# Binding a loop-rich surface of an Autographiviridae lysozyme

This site on an Autographiviridae lysozyme posed a mixed chemical problem. Its loops presented aromatic rings among charged side chains and backbone polar groups, so a binder had to cover greasy surface while replacing the hydrogen bonds of any water it displaced. All structures and binding effects here were computed, and none was tested experimentally.

Target sequence: MDNNYRARTDFIVVHSTKTKSNQDLNAKDITLLHRKEGFFHNAFHFIIKRDGTIEEGRPEDMSGAILPINQPLITNQNSIAIALVGGLADDGKSLDTNFTYLQYASLRELVKRLKKKYKVEVVGCRNAINSKSCMSFDVLSIVD

Starting minibinder, 63 residues: QSLLERAIRILQKNYMKLAGYEIDQIIKMSKEEFLEYLEKEGFSPEQIERWMKIYELLKRLAA

This is the structural model for those sequences.
Amino acid sequence: MDNNYRARTDFIVVHSTKTKSNQDLNAKDITLLHRKEGFFHNAFHFIIKRDGTIEEGRPEDMSGAILPINQPLITNQNSIAIALVGGLADDGKSLDTNFTYLQYASLRELVKRLKKKYKVEVVGCRNAINSKSCMSFDVLSIVD
Amino acid sequence: QSLLERAIRILQKNYMKLAGYEIDQIIKMSKEEFLEYLEKEGFSPEQIERWMKIYELLKRLAA
């Protein structure tokens, strides 16, 4: 039975890795961190490193895993997950929007590219999950 | 519908972070093939122990 593909693509959800500004991580690093959290593959489809480099995580057309089950609207089966490396303050406890200008530029480019392929609405992690574990981040002010 | 579909729901409800395509990838391998895959991908010994238990559960649910 071929149930490998995401059912539809209606949303882009922008996450952070919740790592400090001095921790530039690549997709491989995130994969290793996600394995410690119980994921089998990188849970994000795209990772934007602190220098703005865009790397792929799980295959773009496969379903996600980062969102909780039982989501009422935005689900792993209808969304693409983009992660910005960063988002944790130097104290290691507080959330902080410490992303770089290069990351914002790459996020805009990536969203434009994906919107050519999919009819999607872009939301932040807080809007998708409504959890304090997600930073309050005005993603729309960044990506049009 | 299928035993695989039921296994997916059970695993997801128990906070396993597996998508359907990942379950299909895992189940189609033999035990020896899966162990070799985990070693080649660089899973730690603790992670391998955990995933081999998950593998056994998935195979039982798919049977």

Initially, binder L18, I26, F34, Y37, F43 and W51 surrounded target F40. Each design was made from the best one so far, called the parent sequence.

## Around target H41 and R58

Benchmarked against the parent sequence, the E22→L + F43→Q variant ranked far lower for predicted binding. No reliable pose emerged. Binder E22 had hydrogen-bonded to target H41, formed a salt bridge with R58 and packed on F40, while binder F43 had lain against target R35 and F40. Leucine could not supply those polar bonds and glutamine lacked the ring, so either loss could have been responsible.

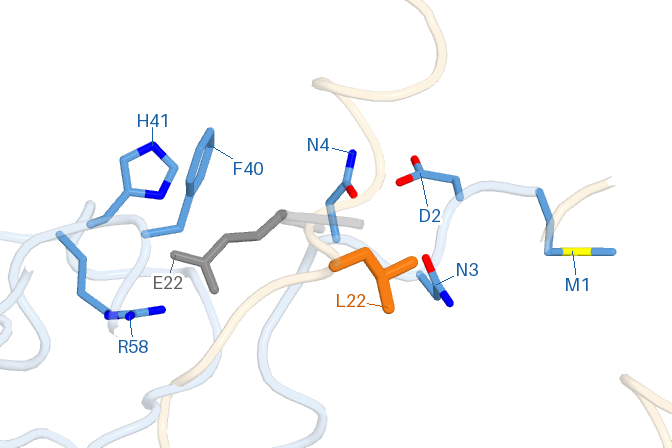
E22→L laid onto the parent's pose near target F40, H41 and R58, with the old side chain gray, the new one orange and target residues blue. Only one of the repeated predictions is pictured each time, with dashes for its possible hydrogen bonds; some don't hold up in repeat predictions, and the text doesn't count them.

The takeaway for Y21→N + E22→F was that predicted binding deteriorated sharply. The model again found no convincing placement. Binder Y21 had rested on target N4 and M62 and hydrogen-bonded to R58. Both of these binder positions thus lost the groups that had engaged that arginine, though their effects could not be separated.

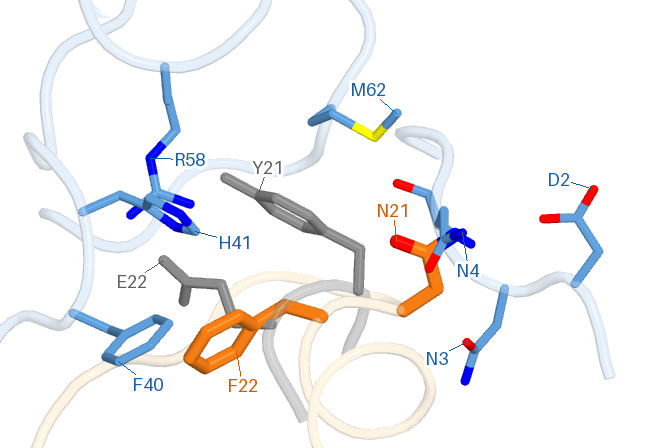
Y21→N + E22→F laid onto the parent's pose near target N4, H41, R58 and M62.

## The binder's first helix and the interface edges

Once A19→Q + R50→Q was introduced, the modelled interaction weakened greatly. Binder A19 had only grazed the target, whereas Q19 packed on target G64 and A65. Binder position 50 lost a faint contact with target R35, and binder Q25 lost its hydrogen bond to target H41. These small shifts did not explain so large a drop.

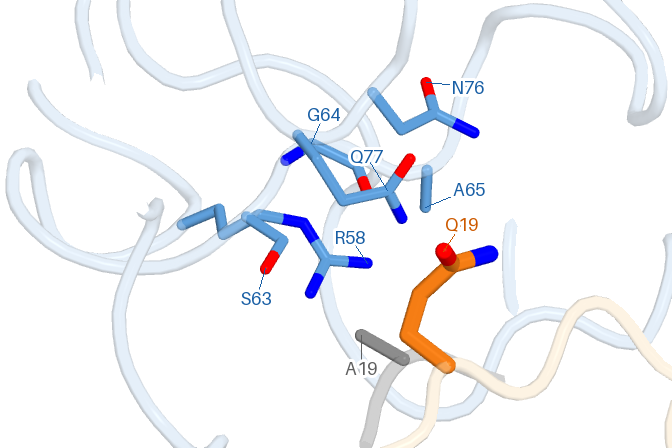
A19→Q beside target R58, S63, G64 and A65.

Against the parent sequence, the I8→F + Y15→G variant ranked higher for predicted binding. Neither original side chain had held a steady contact. The larger F8 reached target I69, and binder M16, K17 and A19 made new contacts at target G38 and S63, although a few others were lost. Glycine may have let the binder loop settle, but neither mutation was tested alone. Both were carried forward.

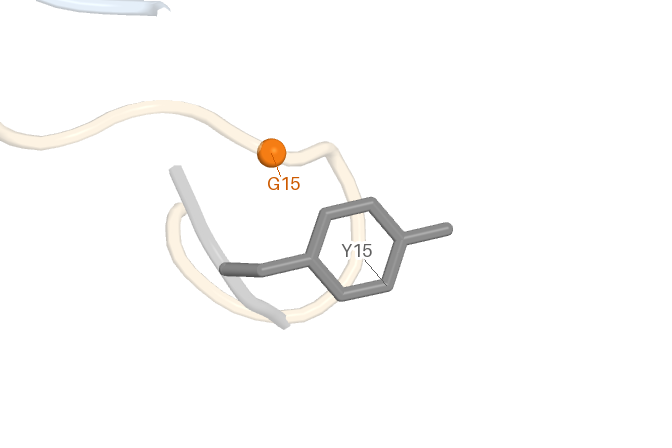
Y15→G, with the old binder laid onto the new pose and no target residue close enough to draw.

## Facing the target's N-terminus and S63

For L4→V + Y21→V, predicted binding deteriorated severely. No dependable pose remained. Binder L4 had merely brushed target N3, but Y21 had spanned target N4, M62 and S63 and hydrogen-bonded to N3 and R58. The short, nonpolar valine at 21 was therefore the likelier cause, though this was not isolated.

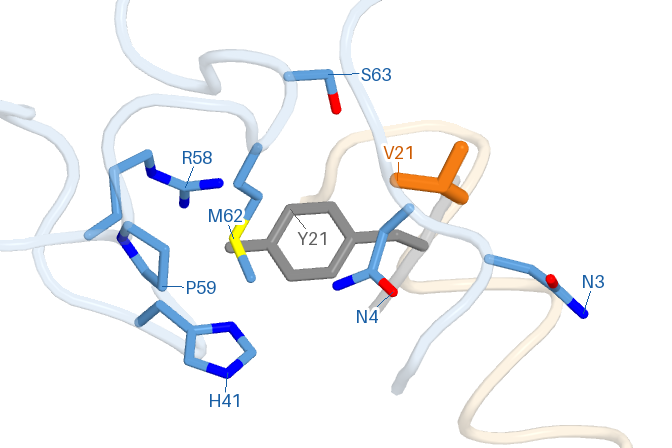
Y21→V near target N3, N4, R58, M62 and S63.

With Y21→T alone, the modelled interaction weakened. Threonine packed only on target Y5, giving up the tyrosine's broad contact and its bond to target R58. Binder E22 picked up contact with target M62, evidently too little to compensate. Threonine was probably too short to bridge this surface.

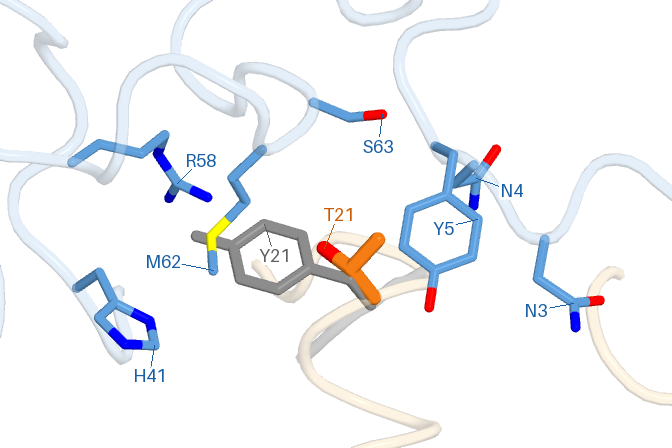
Y21→T among target N4, Y5, R58, M62 and S63.

Compared with the parent sequence, the F8→L + Y21→T variant ranked far lower for predicted binding. T21 lay against target N4 and Y5, with a backbone hydrogen bond to N4, while binder L8 no longer reached target I69. The drop exceeded that of Y21→T alone, suggesting that the phenylalanine helped, at least in this background.

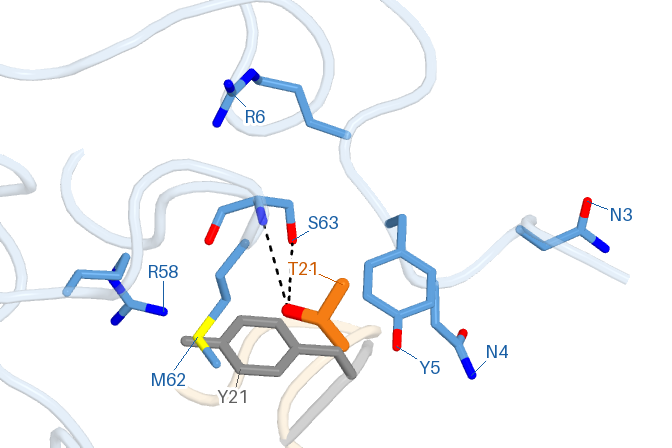
Y21→T beside target N4, Y5, R58 and S63.

The takeaway for Y21→E was that predicted binding improved. Glutamate gave up the bonds to target N3 and R58 but hydrogen-bonded to the backbone of Y5 and to both backbone and side chain of S63, while packing on Y5, M62 and S63. Binder L4 and E22 also gained packing. A carboxylate on a flexible arm seemed well matched to these hydrogen-bond donors, and E21 joined the parent sequence.

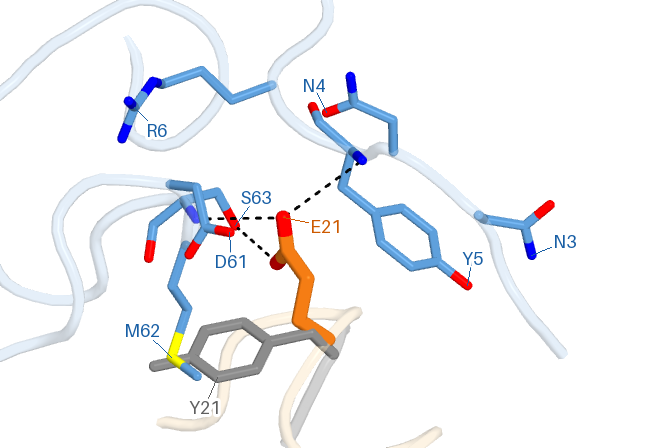
Y21→E among target Y5, M62 and S63.

Once E21→Q + E41→D was introduced, the modelled interaction weakened greatly. Q21 kept the bonds to target S63 but not to the Y5 backbone, and binder K28 lost a salt bridge with target D2. Binder D41 retained its backbone bond to target R35 and added a salt bridge there. Removing the charge at 21 may have mattered, but the pair left that unresolved.

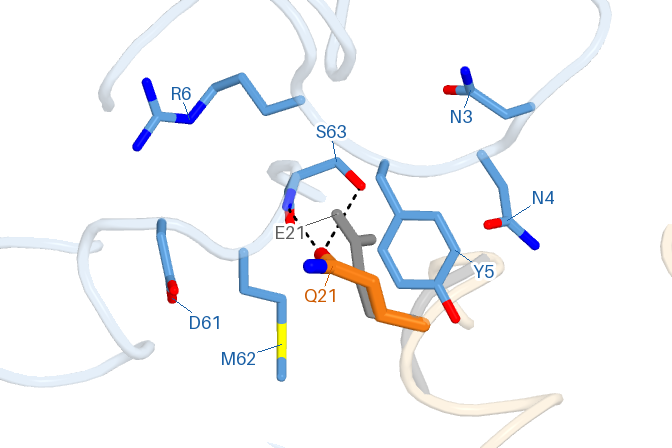
E21→Q beside target Y5, M62 and S63.

Benchmarked against the parent sequence, the L4→Y + E21→D variant ranked lower for predicted binding. Aspartate preserved the charge and the bonds to target S63 but missed the Y5 backbone, plausibly because it was one carbon shorter. Binder Y4 packed on target N4 instead of Y5, and the salt bridge to target D2 disappeared. Either mutation could have contributed.

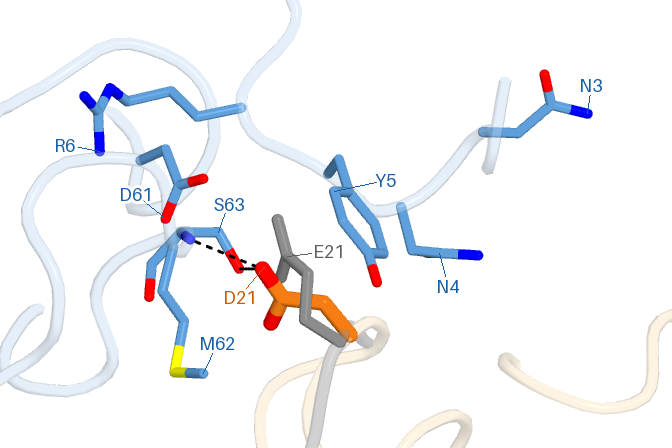
E21→D beside target Y5, M62 and S63.

For E21→L, predicted binding deteriorated drastically. The binder could no longer be placed with confidence. Leucine offered bulk but none of the glutamate's hydrogen bonds to target Y5 and S63. This single mutation suggested that nonpolar packing alone was insufficient here.

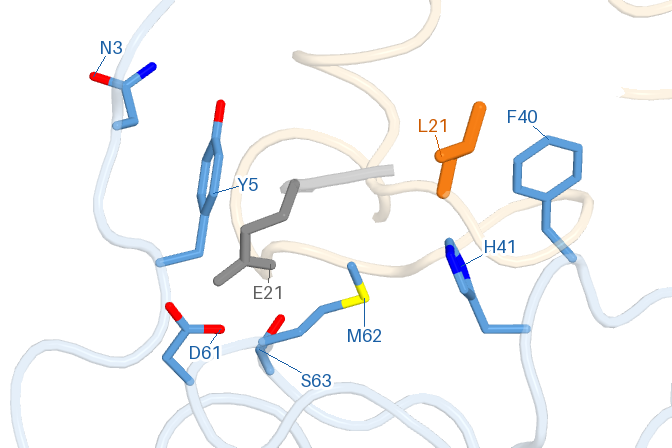
E21→L laid onto the parent's pose near target Y5, M62 and S63.

## Along the binder loop leading into helix 2

Once L18→Y was introduced, the modelled interaction weakened greatly. Binder L18 had packed on target F40, whereas the tyrosine hydrogen-bonded to target N4 instead. Binder E21 traded its backbone partner from target Y5 to R6, and the salt bridge to D2 was lost. The longer, polar-tipped ring apparently fitted poorly where leucine had covered F40.

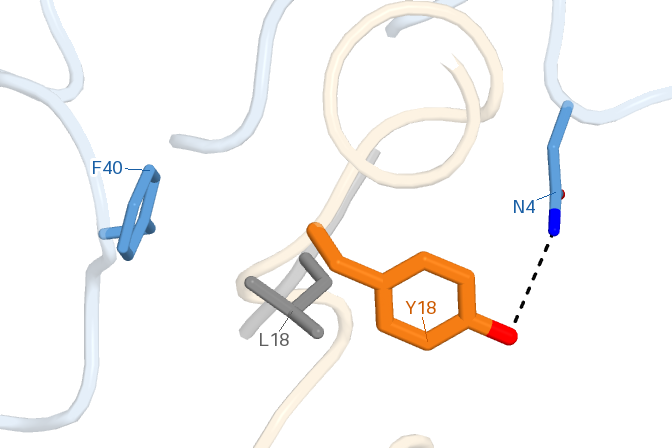
L18→Y with target N4 and F40.

Against the parent sequence, the K17→R variant ranked about equally for predicted binding. Arginine kept the backbone pairing with target G38 and the packing on F39, exchanging a hydrogen bond to the E37 backbone for one to that of I66. Either long, basic side chain seemed to serve. Binder E21 also lost its bond to target Y5, so that bond alone was probably not decisive. The parent retained K17.

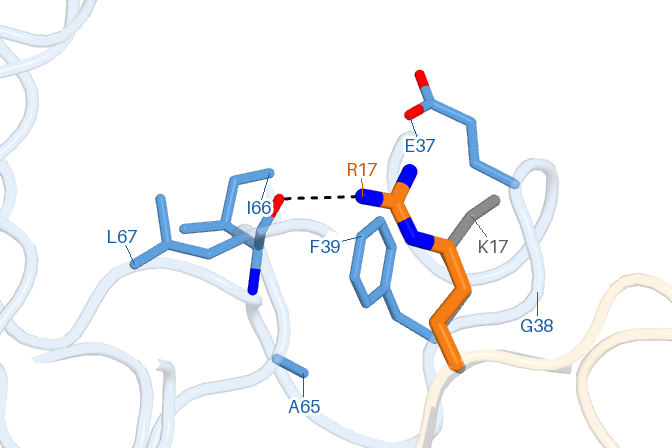
K17→R near target E37, G38, F39 and I66.

The takeaway for G15→K + Q25→H was that predicted binding deteriorated. Like glycine, binder K15 only skimmed target E37 and G38, while H25 lost the glutamine's light contacts with target F40, H41 and M62. Binder E22 also slipped off F40. Reduced loop flexibility was one possible cause, but the contacts gave no clear answer.

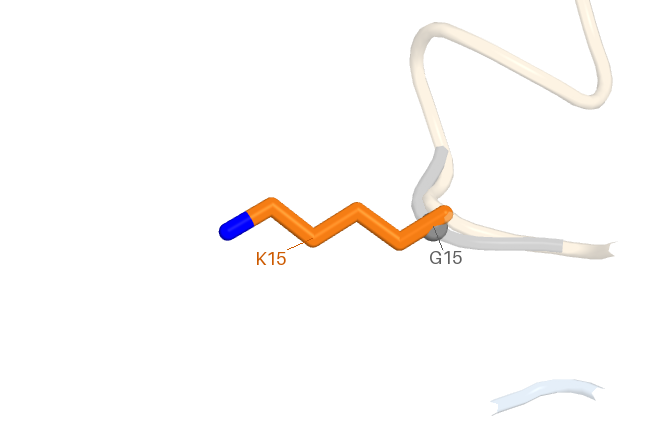
G15→K, with no target residue close enough to draw.

With G20→S, the modelled interaction weakened. Binder G20 had sat lightly against target Y5 and S63, and serine made no steady contact. Binder L4, E21 and D24 each lost an interaction with target Y5. Even a small side chain here may have disturbed the fit around that tyrosine.

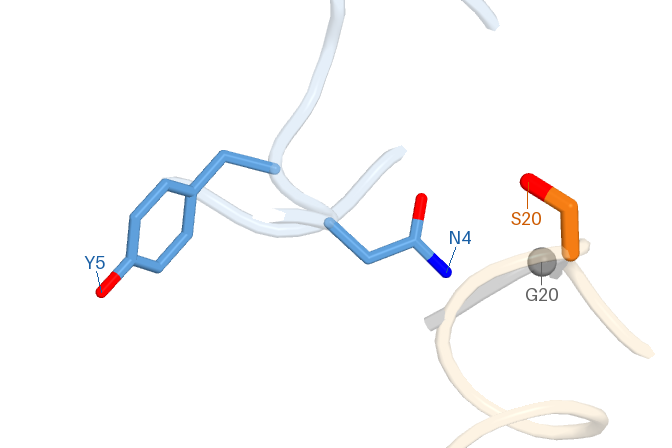
G20→S near target N4 and Y5.

## The pocket around target F40 and its rim

Relative to the parent sequence, the F43→L variant ranked lower for predicted binding. Leucine still packed on target R35 but no longer on F40, and binder L38 lost contact with that ring too. New contacts at target N4 did not make up for this. Phenylalanine's broad face probably helped close the pocket.

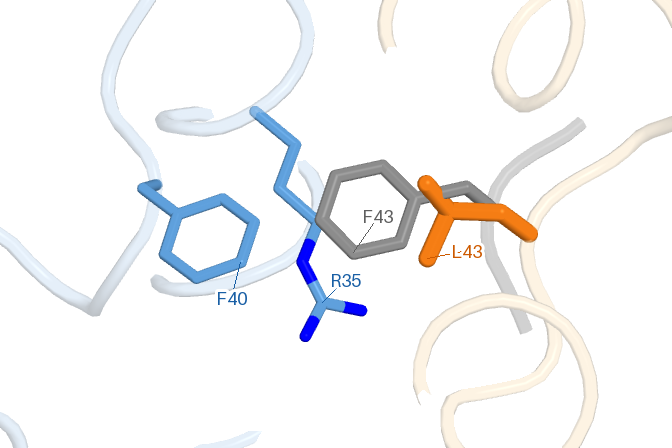
F43→L beside target R35 and F40.

For G15→L + E22→L, predicted binding deteriorated severely. No trustworthy pose was found. Binder G15 had hardly met the target, while E22 had bonded to target H41 and R58 and packed on F40, H41 and M62. Every design replacing E22 had lost its pose, which implicated the carboxylate, although each carried a second mutation.

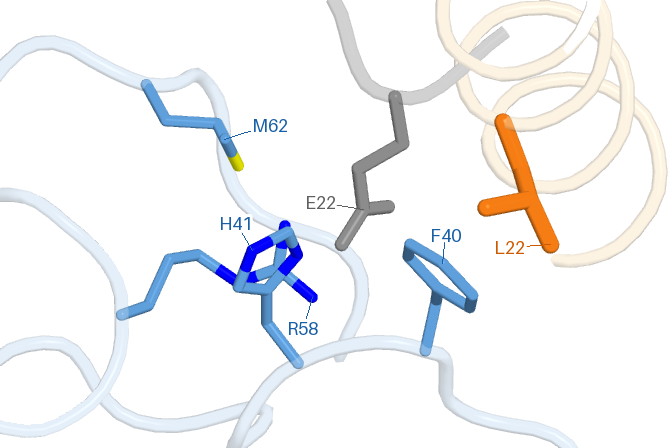
E22→L laid onto the parent's pose near target F40, H41, R58 and M62.

Once L38→Q + F43→Y was introduced, the modelled interaction weakened. Both binder positions had packed on target F40. Afterwards Q38 had no steady contact and Y43 touched only target R35. Added polarity plausibly suited this greasy pocket poorly, though the two effects were not separated.

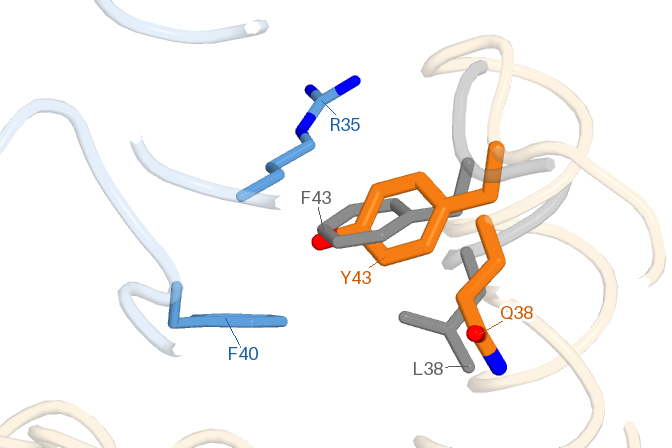
L38→Q + F43→Y beside target R35 and F40.

## What this target wants

The best design carried I8→F + Y15→G + Y21→E. It had a confidently modelled interface and far better predicted binding than the starting minibinder.

Final sequence: QSLLERAFRILQKNGMKLAGEEIDQIIKMSKEEFLEYLEKEGFSPEQIERWMKIYELLKRLAA

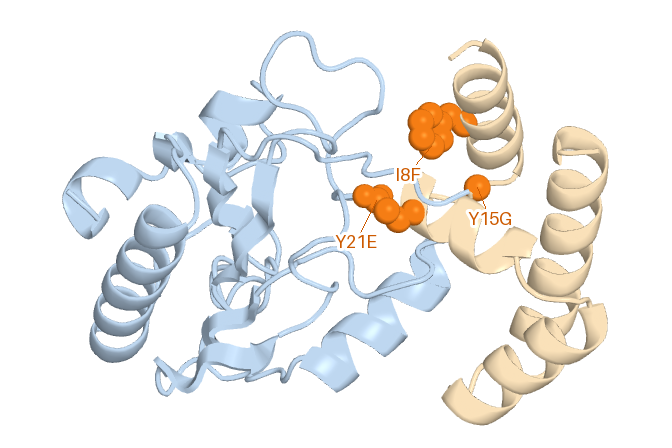
The final complex, with the target pale blue, the binder pale orange and side chains that differ from the start as orange spheres.

The predictions favored a hydrophobic pocket around target F40, built from binder L18, I26, F34, Y37, L38, F43 and W51. Of those varied, leucine fared best at 18 and phenylalanine at 43, and polar or smaller replacements were disfavored.

Beside that pocket, they favored two binder glutamates: E22 facing target H41 and R58, and E21 facing target Y5 and S63. Binder D24 and K28 extended the polar contacts to target Y5 and D2. Short or purely nonpolar side chains at 21, and hydrophobic ones at 22, were the choices to avoid.

At the edges, the predictions accepted lysine or arginine at binder position 17 and preferred glycine at 20. They also favored F8 together with G15, although in the final model it was binder Q12 that packed on target I69. Extra contacts elsewhere generally did not offset disturbing the pocket or the glutamates.